The target was the head-tail adaptor from Rhodothalassium salexigens.

Target sequence: MSRSADRSVRDPGRLHVRATWLKAVAEDDTAGGRALSYAPQGPLWISAEPGRASETVRAGRPCLVRPWTVRCRFTDPHPAPGDRLTAPGHVLDLRAVLDPTGRRLWLAIDAEEICAP

Starting antibody Fv, with each chain numbered sequentially: VH: DVQLQESGPSLVKPSQTLSLTCSVTGDYDEMDVYSWIRKFPGNRLEYMGYVFLGENKFYNPSLKSRISITRDTSKNQYYLDLNSVTTEDTATYYCANNQDFYWGQGTLVTVSA VL: DIVLTQSPATLSVTPGNSVSLSCRASQSIYTFLHWYQQKSHESPRLLIKAAKTLMSGIPSRFSGSGSGTDFTLSINSVETEDFGMYFCQQDLPDLLTFGGGTKLEIK

Folding the sequences together gives this model.
Amino acid sequence: MSRSADRSVRDPGRLHVRATWLKAVAEDDTAGGRALSYAPQGPLWISAEPGRASETVRAGRPCLVRPWTVRCRFTDPHPAPGDRLTAPGHVLDLRAVLDPTGRRLWLAIDAEEICAP
Amino acid sequence: DVQLQESGPSLVKPSQTLSLTCSVTGDYDEMDVYSWIRKFPGNRLEYMGYVFLGENKFYNPSLKSRISITRDTSKNQYYLDLNSVTTEDTATYYCANNQDFYWGQGTLVTVSA
Amino acid sequence: DIVLTQSPATLSVTPGNSVSLSCRASQSIYTFLHWYQQKSHESPRLLIKAAKTLMSGIPSRFSGSGSGTDFTLSINSVETEDFGMYFCQQDLPDLLTFGGGTKLEIK
Repeated sequence: MSRSADRSVRDPGRLHVRATWLKAVAEDDTAGGRALSYAPQGPLWISAEPGRASETVRAGRPCLVRPWTVRCRFTDPHPAPGDRLTAPGHVLDLRAVLDPTGRRLWLAIDAEEICAP
Repeated sequence: DVQLQESGPSLVKPSQTLSLTCSVTGDYDEMDVYSWIRKFPGNRLEYMGYVFLGENKFYNPSLKSRISITRDTSKNQYYLDLNSVTTEDTATYYCANNQDFYWGQGTLVTVSA
Repeated sequence: DIVLTQSPATLSVTPGNSVSLSCRASQSIYTFLHWYQQKSHESPRLLIKAAKTLMSGIPSRFSGSGSGTDFTLSINSVETEDFGMYFCQQDLPDLLTFGGGTKLEIK
């Protein structure tokens, strides 16, 4: 049986935390394709707002996905789409990373969380 | 640019509370994290703690019962209160940005009778 | 607590020679290590972020390397303005800690 009793998606709250930024690194797999791994880059202080989770289909299977709107100070280097942010109980997949003013002050990040089955 | 300035008394008596202010001016961001760090005689550095967005605070366990770090967002000032000081709290106290790691000038506080 | 051990404690060097400063962590800190320079009567100045990233305005003779537990700050062809204290700092969640420092002095 799966460990379905851990349903962190049921009690989302905003995250005002020191997260860890993980950079996506493409690696060759044993099947001759490319697989992703994640290399820790450093802490990132975030303010993240959860959105409403919804069901979708990924790789032919239903899963529950929660969007997150994330804000942090601008850094150089900084996260890119495809990277991750981790915090206790959360893994956020980054979909967009923008410097909305162009002034290198803060980053607006659109992220998703696949909620555990 | 952002400027950090520590201020407060240079001499404090044992058993009193040491209170310092960090004033942050310039193009700061509300998402900035500022912390207190002290340098003892003999060049040993000790991280004291931070406050982030009001609800996320961290205090060095060796100081936990004595330390308080607070923020006044209207003045963009950060405060350090260290209770029940002894001569071993004599140090140069710095505030620093906890993301870009730039530091204020520091202020020497001597604890003596 | 994560202990950072810097060696040597004092390093005497003739200007023009190259040096390496060591920082060792008591457990893996990945690349979450920063290097600072502090000259007399000045505040610490960040030189290297995240083990290897040279900060803007820092001369290219400075470089950083390492990951995990062993880290090195290298100064290629030391100049007279480089003398002073050098500290490493780890930046993992929880308590940030500093090394004991290396004093770089003229021989």

All structures and binding outcomes described here were predicted from modelled interfaces, and none was measured.

## Step 1: Heavy-chain Met31 to phenylalanine

In the variant with phenylalanine in place of heavy-chain Met31, the predicted bond with the target was about as strong as in the parent sequence, the best design so far.

Methionine, in CDR-H1, had rested against the target's Ile46, Ser47 and Arg71. The ring kept Arg71 but exchanged the others for Cys72 and Arg73. Elsewhere, heavy-chain Asp29 gained a salt bridge to Arg73, and the target's Arg18 gained a hydrogen bond with the backbone of light-chain Asp94 and a contact with light-chain Leu96. The gains and losses may have cancelled, and methionine stayed.

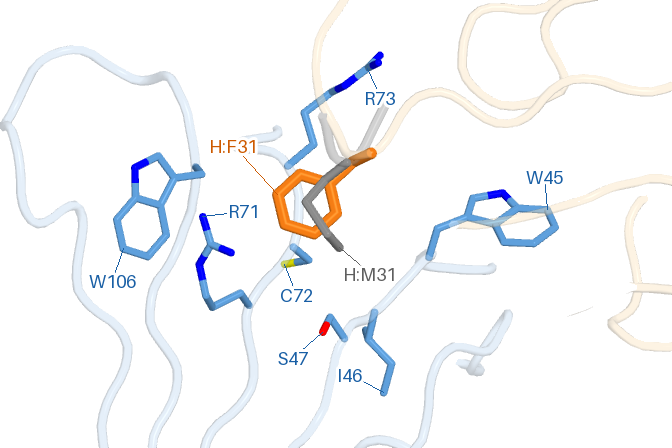
Phenylalanine in place of heavy-chain Met31, with the old side chain gray, the new one orange and target residues, including Ile46, Ser47, Arg71 and Arg73, blue. Only one of the repeated predictions is pictured each time, with dashes for its possible hydrogen bonds; the description keeps to bonds found in a majority of the models.

## Step 2: Heavy-chain Val33 to alanine

The model suggested that alanine in place of heavy-chain Val33 enhanced recognition of the target.

Both side chains touched the target's Trp45 from CDR-H1, so the contacts alone did not explain the gain. One possibility is that branched valine crowded the large indole ring, while a methyl group offered a nonpolar contact with more room. Ala33 became part of the parent sequence.

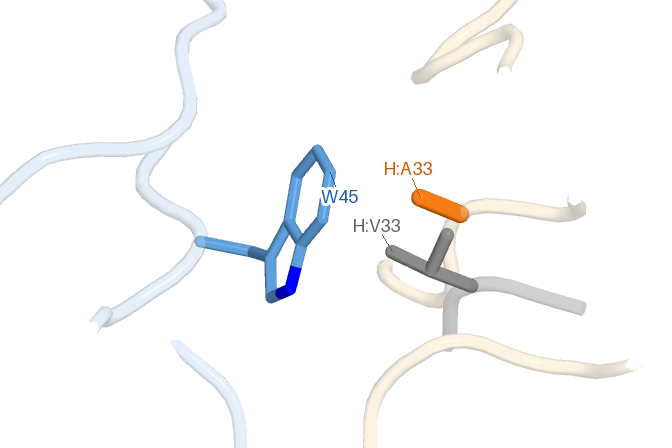
Alanine in place of heavy-chain Val33, beside the target's Trp45.

## Step 3: Heavy-chain Met31 to tyrosine

For the variant with tyrosine in place of heavy-chain Met31, the interface was predicted to bind worse.

In the new parent sequence, methionine touched the target's Ser47 and Arg71. Tyrosine kept both and also reached Cys72, Arg73 and Trp106, so a wider footprint was no guarantee of a better fit. Since phenylalanine had been tolerated, the hydroxyl may have been costly to bury, although that earlier comparison was made with Val33 still present. Methionine was retained.

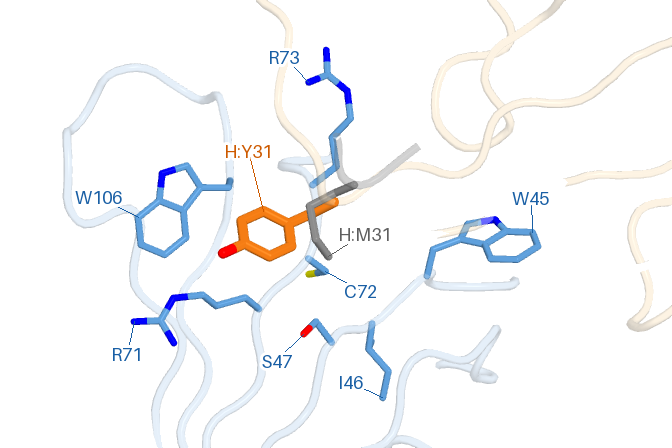
Tyrosine in place of heavy-chain Met31, among target residues including Ser47, Arg71, Cys72, Arg73 and Trp106.

## Step 4: Heavy-chain Tyr50 to phenylalanine

Phenylalanine in place of heavy-chain Tyr50 seemed to diminish predicted affinity.

Either ring lay against the target's Trp45 from CDR-H2, and the variant even added a contact between heavy-chain Met31 and the target's Ile46. The only chemical difference was the missing hydroxyl. It may have helped to position the ring or suited the polar surroundings, but no lost hydrogen bond to the target accounted for the result. Tyr50 stayed.

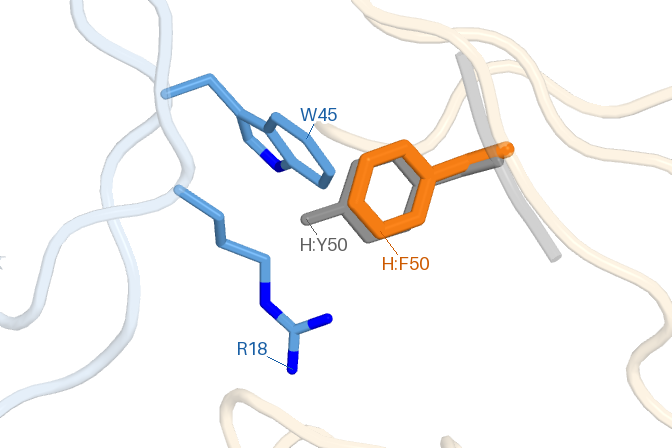
Phenylalanine in place of heavy-chain Tyr50, with the target's Arg18 and Trp45.

## Step 5: Heavy-chain Asp100 to glycine

With glycine in place of heavy-chain Asp100, contact with the target was expected to weaken sharply.

Aspartate, in CDR-H3, had formed a salt bridge with the target's Arg73. The variant could not be placed reliably on the target, so its contacts were unknown. Glycine removes the negative charge and makes a backbone more flexible, and either change could have undermined this loop's hold. The parent sequence kept Asp100.

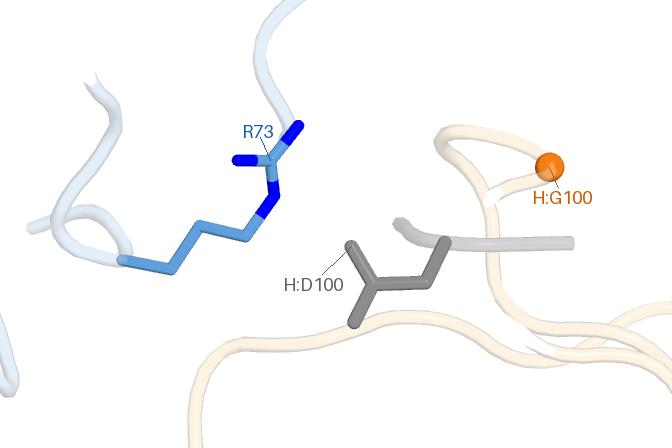
Glycine in place of heavy-chain Asp100, shown with the target's Arg73.

## Step 6: Heavy-chain Asn56 to lysine

In the variant with lysine in place of heavy-chain Asn56, the modelled bond with the target was weaker than in the parent sequence.

Asparagine, in CDR-H2, had both touched the target's His16 and hydrogen-bonded to its backbone. Lysine still touched His16 but lost the hydrogen bond. A short, neutral amide probably suited this stretch of strand better than a long side chain that brought positive charge near the target's Arg18. The replacement was dropped.

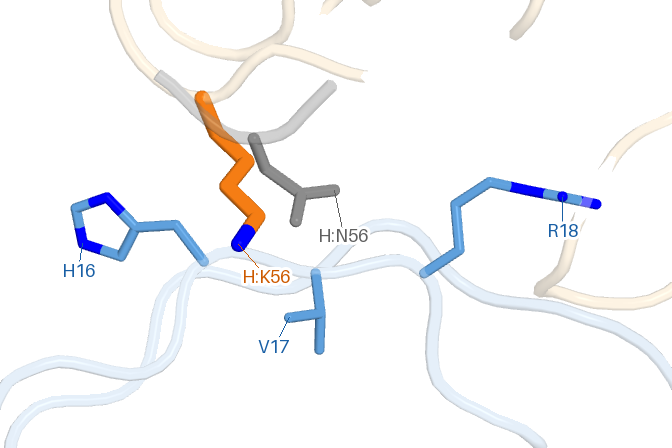
Lysine in place of heavy-chain Asn56, near the target's His16, Val17 and Arg18.

## Step 7: Heavy-chain Asp100 to glutamate

The model suggested that glutamate in place of heavy-chain Asp100 hindered recognition of the target.

The salt bridge to the target's Arg73 survived, and heavy-chain Leu53 gained a contact with the target's Ser47. Charge alone was therefore not enough. Glutamate's extra methylene may have made the pairing more strained or more costly to hold still. Together with the glycine result, this suggested a need for both an acid and the reach of aspartate, which remained in place.

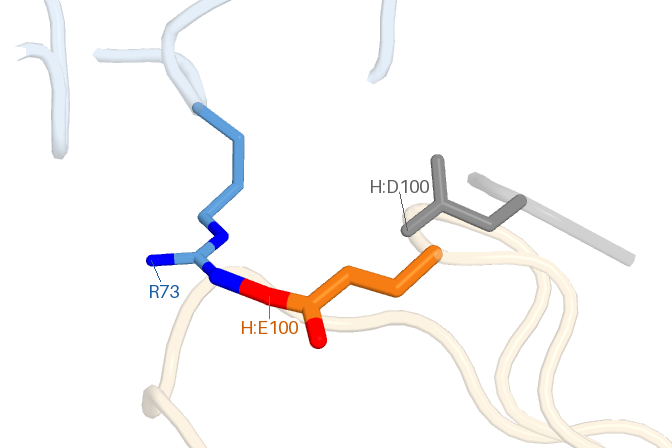
Glutamate in place of heavy-chain Asp100, beside the target's Arg73.

## Step 8: Heavy-chain Met31 to valine

For the variant with valine in place of heavy-chain Met31, the computed interface bound worse.

Valine kept the target's Ser47 and Arg71 and added Ile46, but other heavy-chain contacts shifted. Asp27 gained a backbone hydrogen bond to the target's Arg73 and touched Leu105, while Gln99 exchanged its contact with Trp45 for a hydrogen bond to that residue's backbone. Asp29 no longer rested against Arg73, nor Asn56 against His16.

No single change clearly explained the loss. Flexible methionine may have fitted this surface more easily than a short, branched side chain, and it was kept.

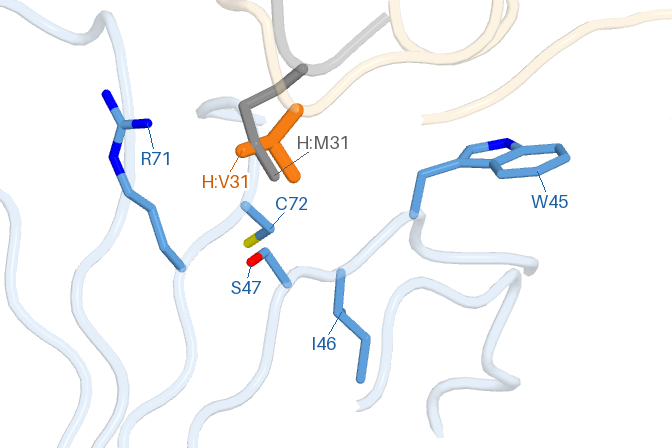
Valine in place of heavy-chain Met31, near target residues including Ile46, Ser47 and Arg71.

## Step 9: Light-chain Phe32 to leucine

Leucine in place of light-chain Phe32 seemed to enhance predicted affinity.

Phenylalanine, in CDR-L1, had spread across the target's Thr20, Pro40, Gln41 and Gly42. Leucine touched only Gln41 and Gly42, but heavy-chain Tyr50 now reached the target's Arg18 and heavy-chain Asn56 reached Val17. A smaller hydrophobic side chain may have let the antibody settle more closely elsewhere. Leu32 joined heavy-chain Ala33 in the parent sequence.

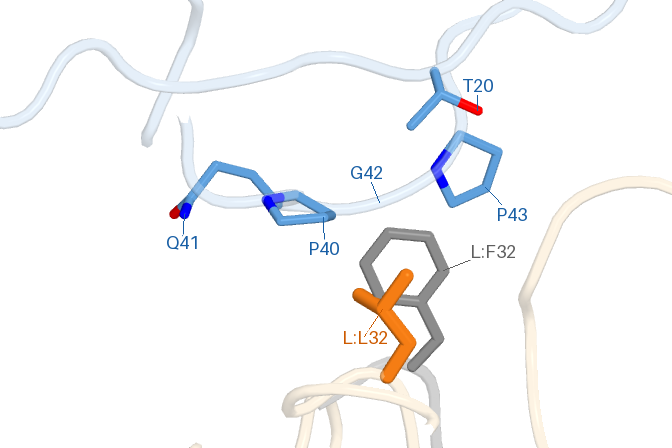
Leucine in place of light-chain Phe32, with the target's Thr20, Pro40, Gln41, Gly42 and Pro43.

## Step 10: Heavy-chain Asp32 to asparagine

With asparagine in place of heavy-chain Asp32, contact with the target was expected to persist at about the same strength.

Aspartate, in CDR-H1, had lain against the target's Arg73 and formed a salt bridge with it. Asparagine made a hydrogen bond to that arginine instead, while heavy-chain Asn56 lost its hydrogen bond to the backbone of the target's His16. A neutral polar partner apparently sufficed here, perhaps because heavy-chain Asp100 still supplied a countercharge. With no clear gain, Asp32 stayed.

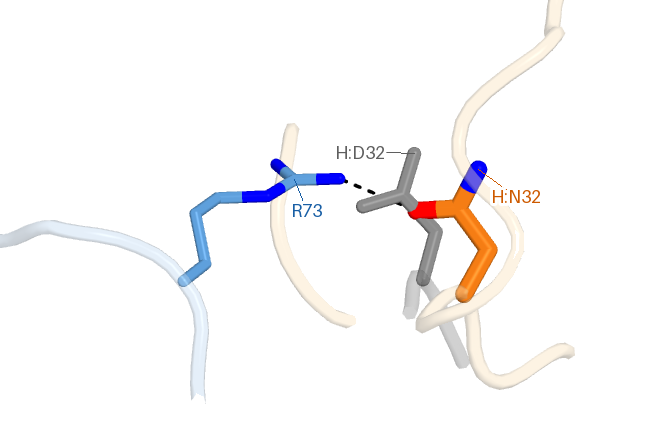
Asparagine in place of heavy-chain Asp32, beside the target's Arg73.

## Step 11: Light-chain Asp94 to glutamate

In the variant with glutamate in place of light-chain Asp94, the predicted bond with the target was stronger than in the parent sequence.

Both acids, in CDR-L3, only grazed the target's Arg18. The backbone of neighbouring Pro93 gained a hydrogen bond to that arginine, while light-chain Asp91 lost its salt bridge to it and heavy-chain Asn56 lost its hydrogen bond to the backbone of the target's His16. The loop may have settled more favorably around Arg18, but these mixed changes left the cause uncertain. Glu94 was carried forward.

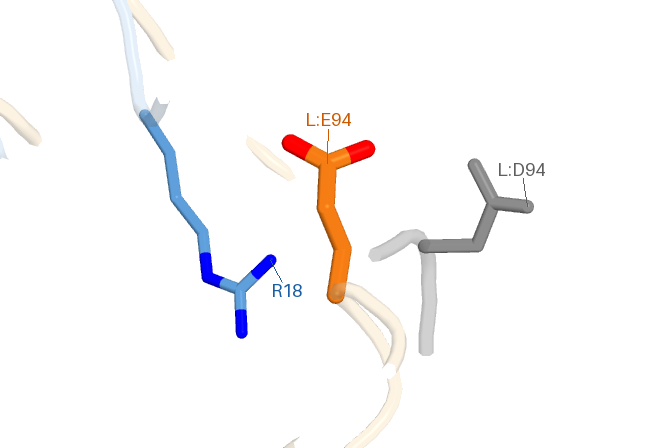
Glutamate in place of light-chain Asp94, near the target's Arg18.

## Step 12: Heavy-chain Asn98 to isoleucine

The model suggested that isoleucine in place of heavy-chain Asn98 hindered recognition of the target.

Both residues touched the target's Trp45 from CDR-H3. Elsewhere in the heavy chain, Glu30 gained a salt bridge to the target's Arg71, Met31 reached Arg73, and Asn56 recovered its hydrogen bond to the His16 backbone but left Val17. These contacts gave no clear reason for the decline. As with valine at heavy-chain position 33, a branched side chain may have crowded the tryptophan. Asn98 was retained.

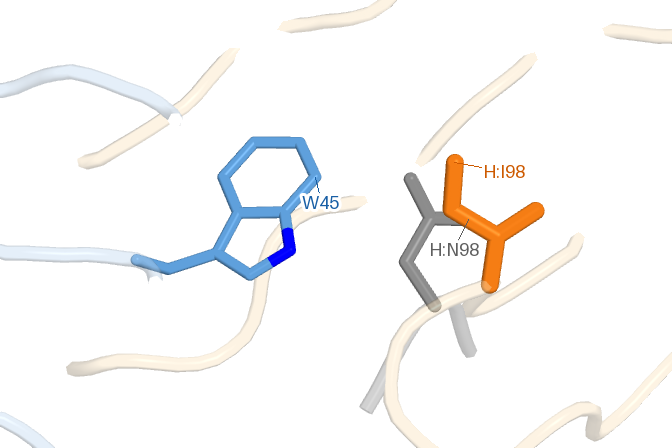
Isoleucine in place of heavy-chain Asn98, beside the target's Trp45.

## Step 13: Light-chain Pro93 to aspartate

For the variant with aspartate in place of light-chain Pro93, the interface was predicted to bind much as before.

Both residues hydrogen-bonded to the target's Arg18 through their backbone, and the added acid formed no salt bridge. A main-chain interaction can survive a very different side chain, which probably explained the tolerance at this CDR-L3 position. The parent sequence kept proline.

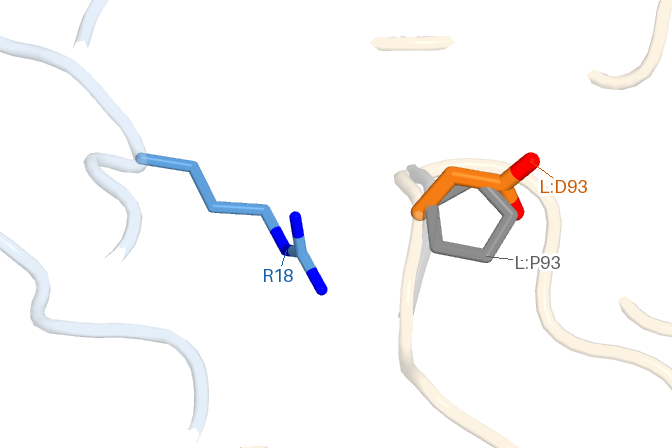
Aspartate in place of light-chain Pro93, near the target's Arg18.

## Step 14: Light-chain Leu96 to aspartate

Aspartate in place of light-chain Leu96 seemed to leave predicted affinity intact.

Neither side chain made lasting contact with the target from this part of CDR-L3. Even a switch from hydrophobic to charged thus had little effect, presumably because the acid had no partner within reach. Leu96 stayed.

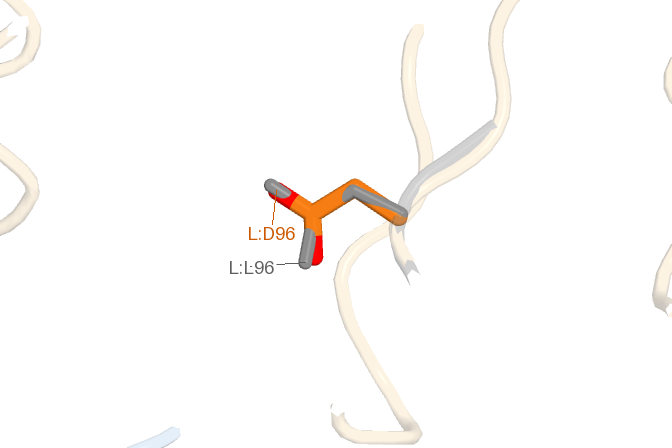
Aspartate in place of light-chain Leu96, with no target residue close enough to be drawn.

## Step 15: Heavy-chain Phe52 to isoleucine

With isoleucine in place of heavy-chain Phe52, contact with the target was expected to weaken greatly.

The CDR-H2 phenylalanine had spanned the target's His16, Val17, Trp45 and Ile46, whereas isoleucine reached only Trp45. Heavy-chain Glu55 also lost its hydrogen bond to His16, although heavy-chain Asn56 regained one to that residue's backbone. The broad, flat ring probably bridged these strands in a way that a smaller aliphatic side chain could not. Phe52 was kept.

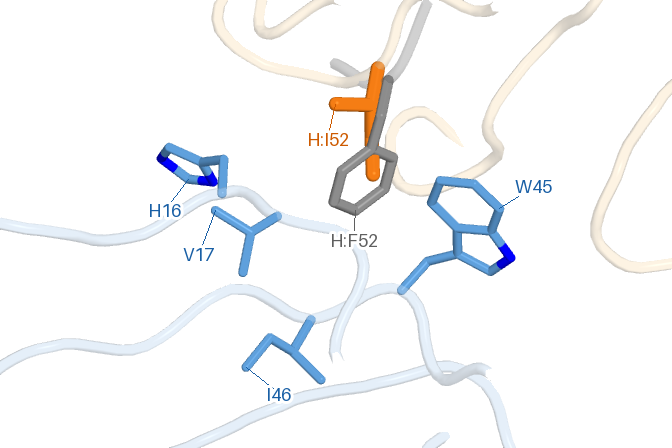
Isoleucine in place of heavy-chain Phe52, with the target's His16, Val17, Trp45 and Ile46.

## What the predictions favored

The best design carried alanine in place of heavy-chain Val33, leucine in place of light-chain Phe32 and glutamate in place of light-chain Asp94. It was predicted to bind far better than the starting antibody, and its interface was modelled with confidence.

Final sequence: VH: DVQLQESGPSLVKPSQTLSLTCSVTGDYDEMDAYSWIRKFPGNRLEYMGYVFLGENKFYNPSLKSRISITRDTSKNQYYLDLNSVTTEDTATYYCANNQDFYWGQGTLVTVSA VL: DIVLTQSPATLSVTPGNSVSLSCRASQSIYTLLHWYQQKSHESPRLLIKAAKTLMSGIPSRFSGSGSGTDFTLSINSVETEDFGMYFCQQDLPELLTFGGGTKLEIK

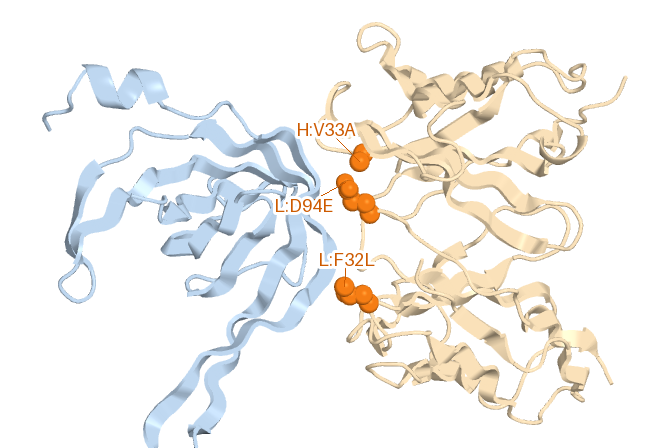
The final complex, with the target pale blue, the antibody pale orange and the side chains that differ from the start as orange spheres.

The predictions favored a closely fitted cover over the target's Trp45 and neighbouring strands. In the heavy chain, that meant an aromatic ring at Phe52, a hydroxyl-bearing ring at Tyr50, a small side chain at Ala33 and a compact amide at Asn98. Near the target's His16, neutral Asn56 was preferred to lysine, and nothing tried beside Ile46 and Ser47 improved on Met31.

At the target's Arg73, the predictions favored a short acid at heavy-chain position 100, while position 32 accepted either an acid or an amide. In the light chain, they favored leucine over a ring at position 32, against the target's Gln41 and Gly42, and glutamate at position 94, in a loop that held Arg18 through its backbone. Extra acids at light-chain positions 93 and 96 brought no benefit.

The changes most strongly disfavored were removing the side chain of heavy-chain Asp100 and replacing the ring of heavy-chain Phe52 with isoleucine. The predictions also argued against lengthening Asp100, putting valine or isoleucine against Trp45 at the positions tried, and adding bulk merely to touch more of the target.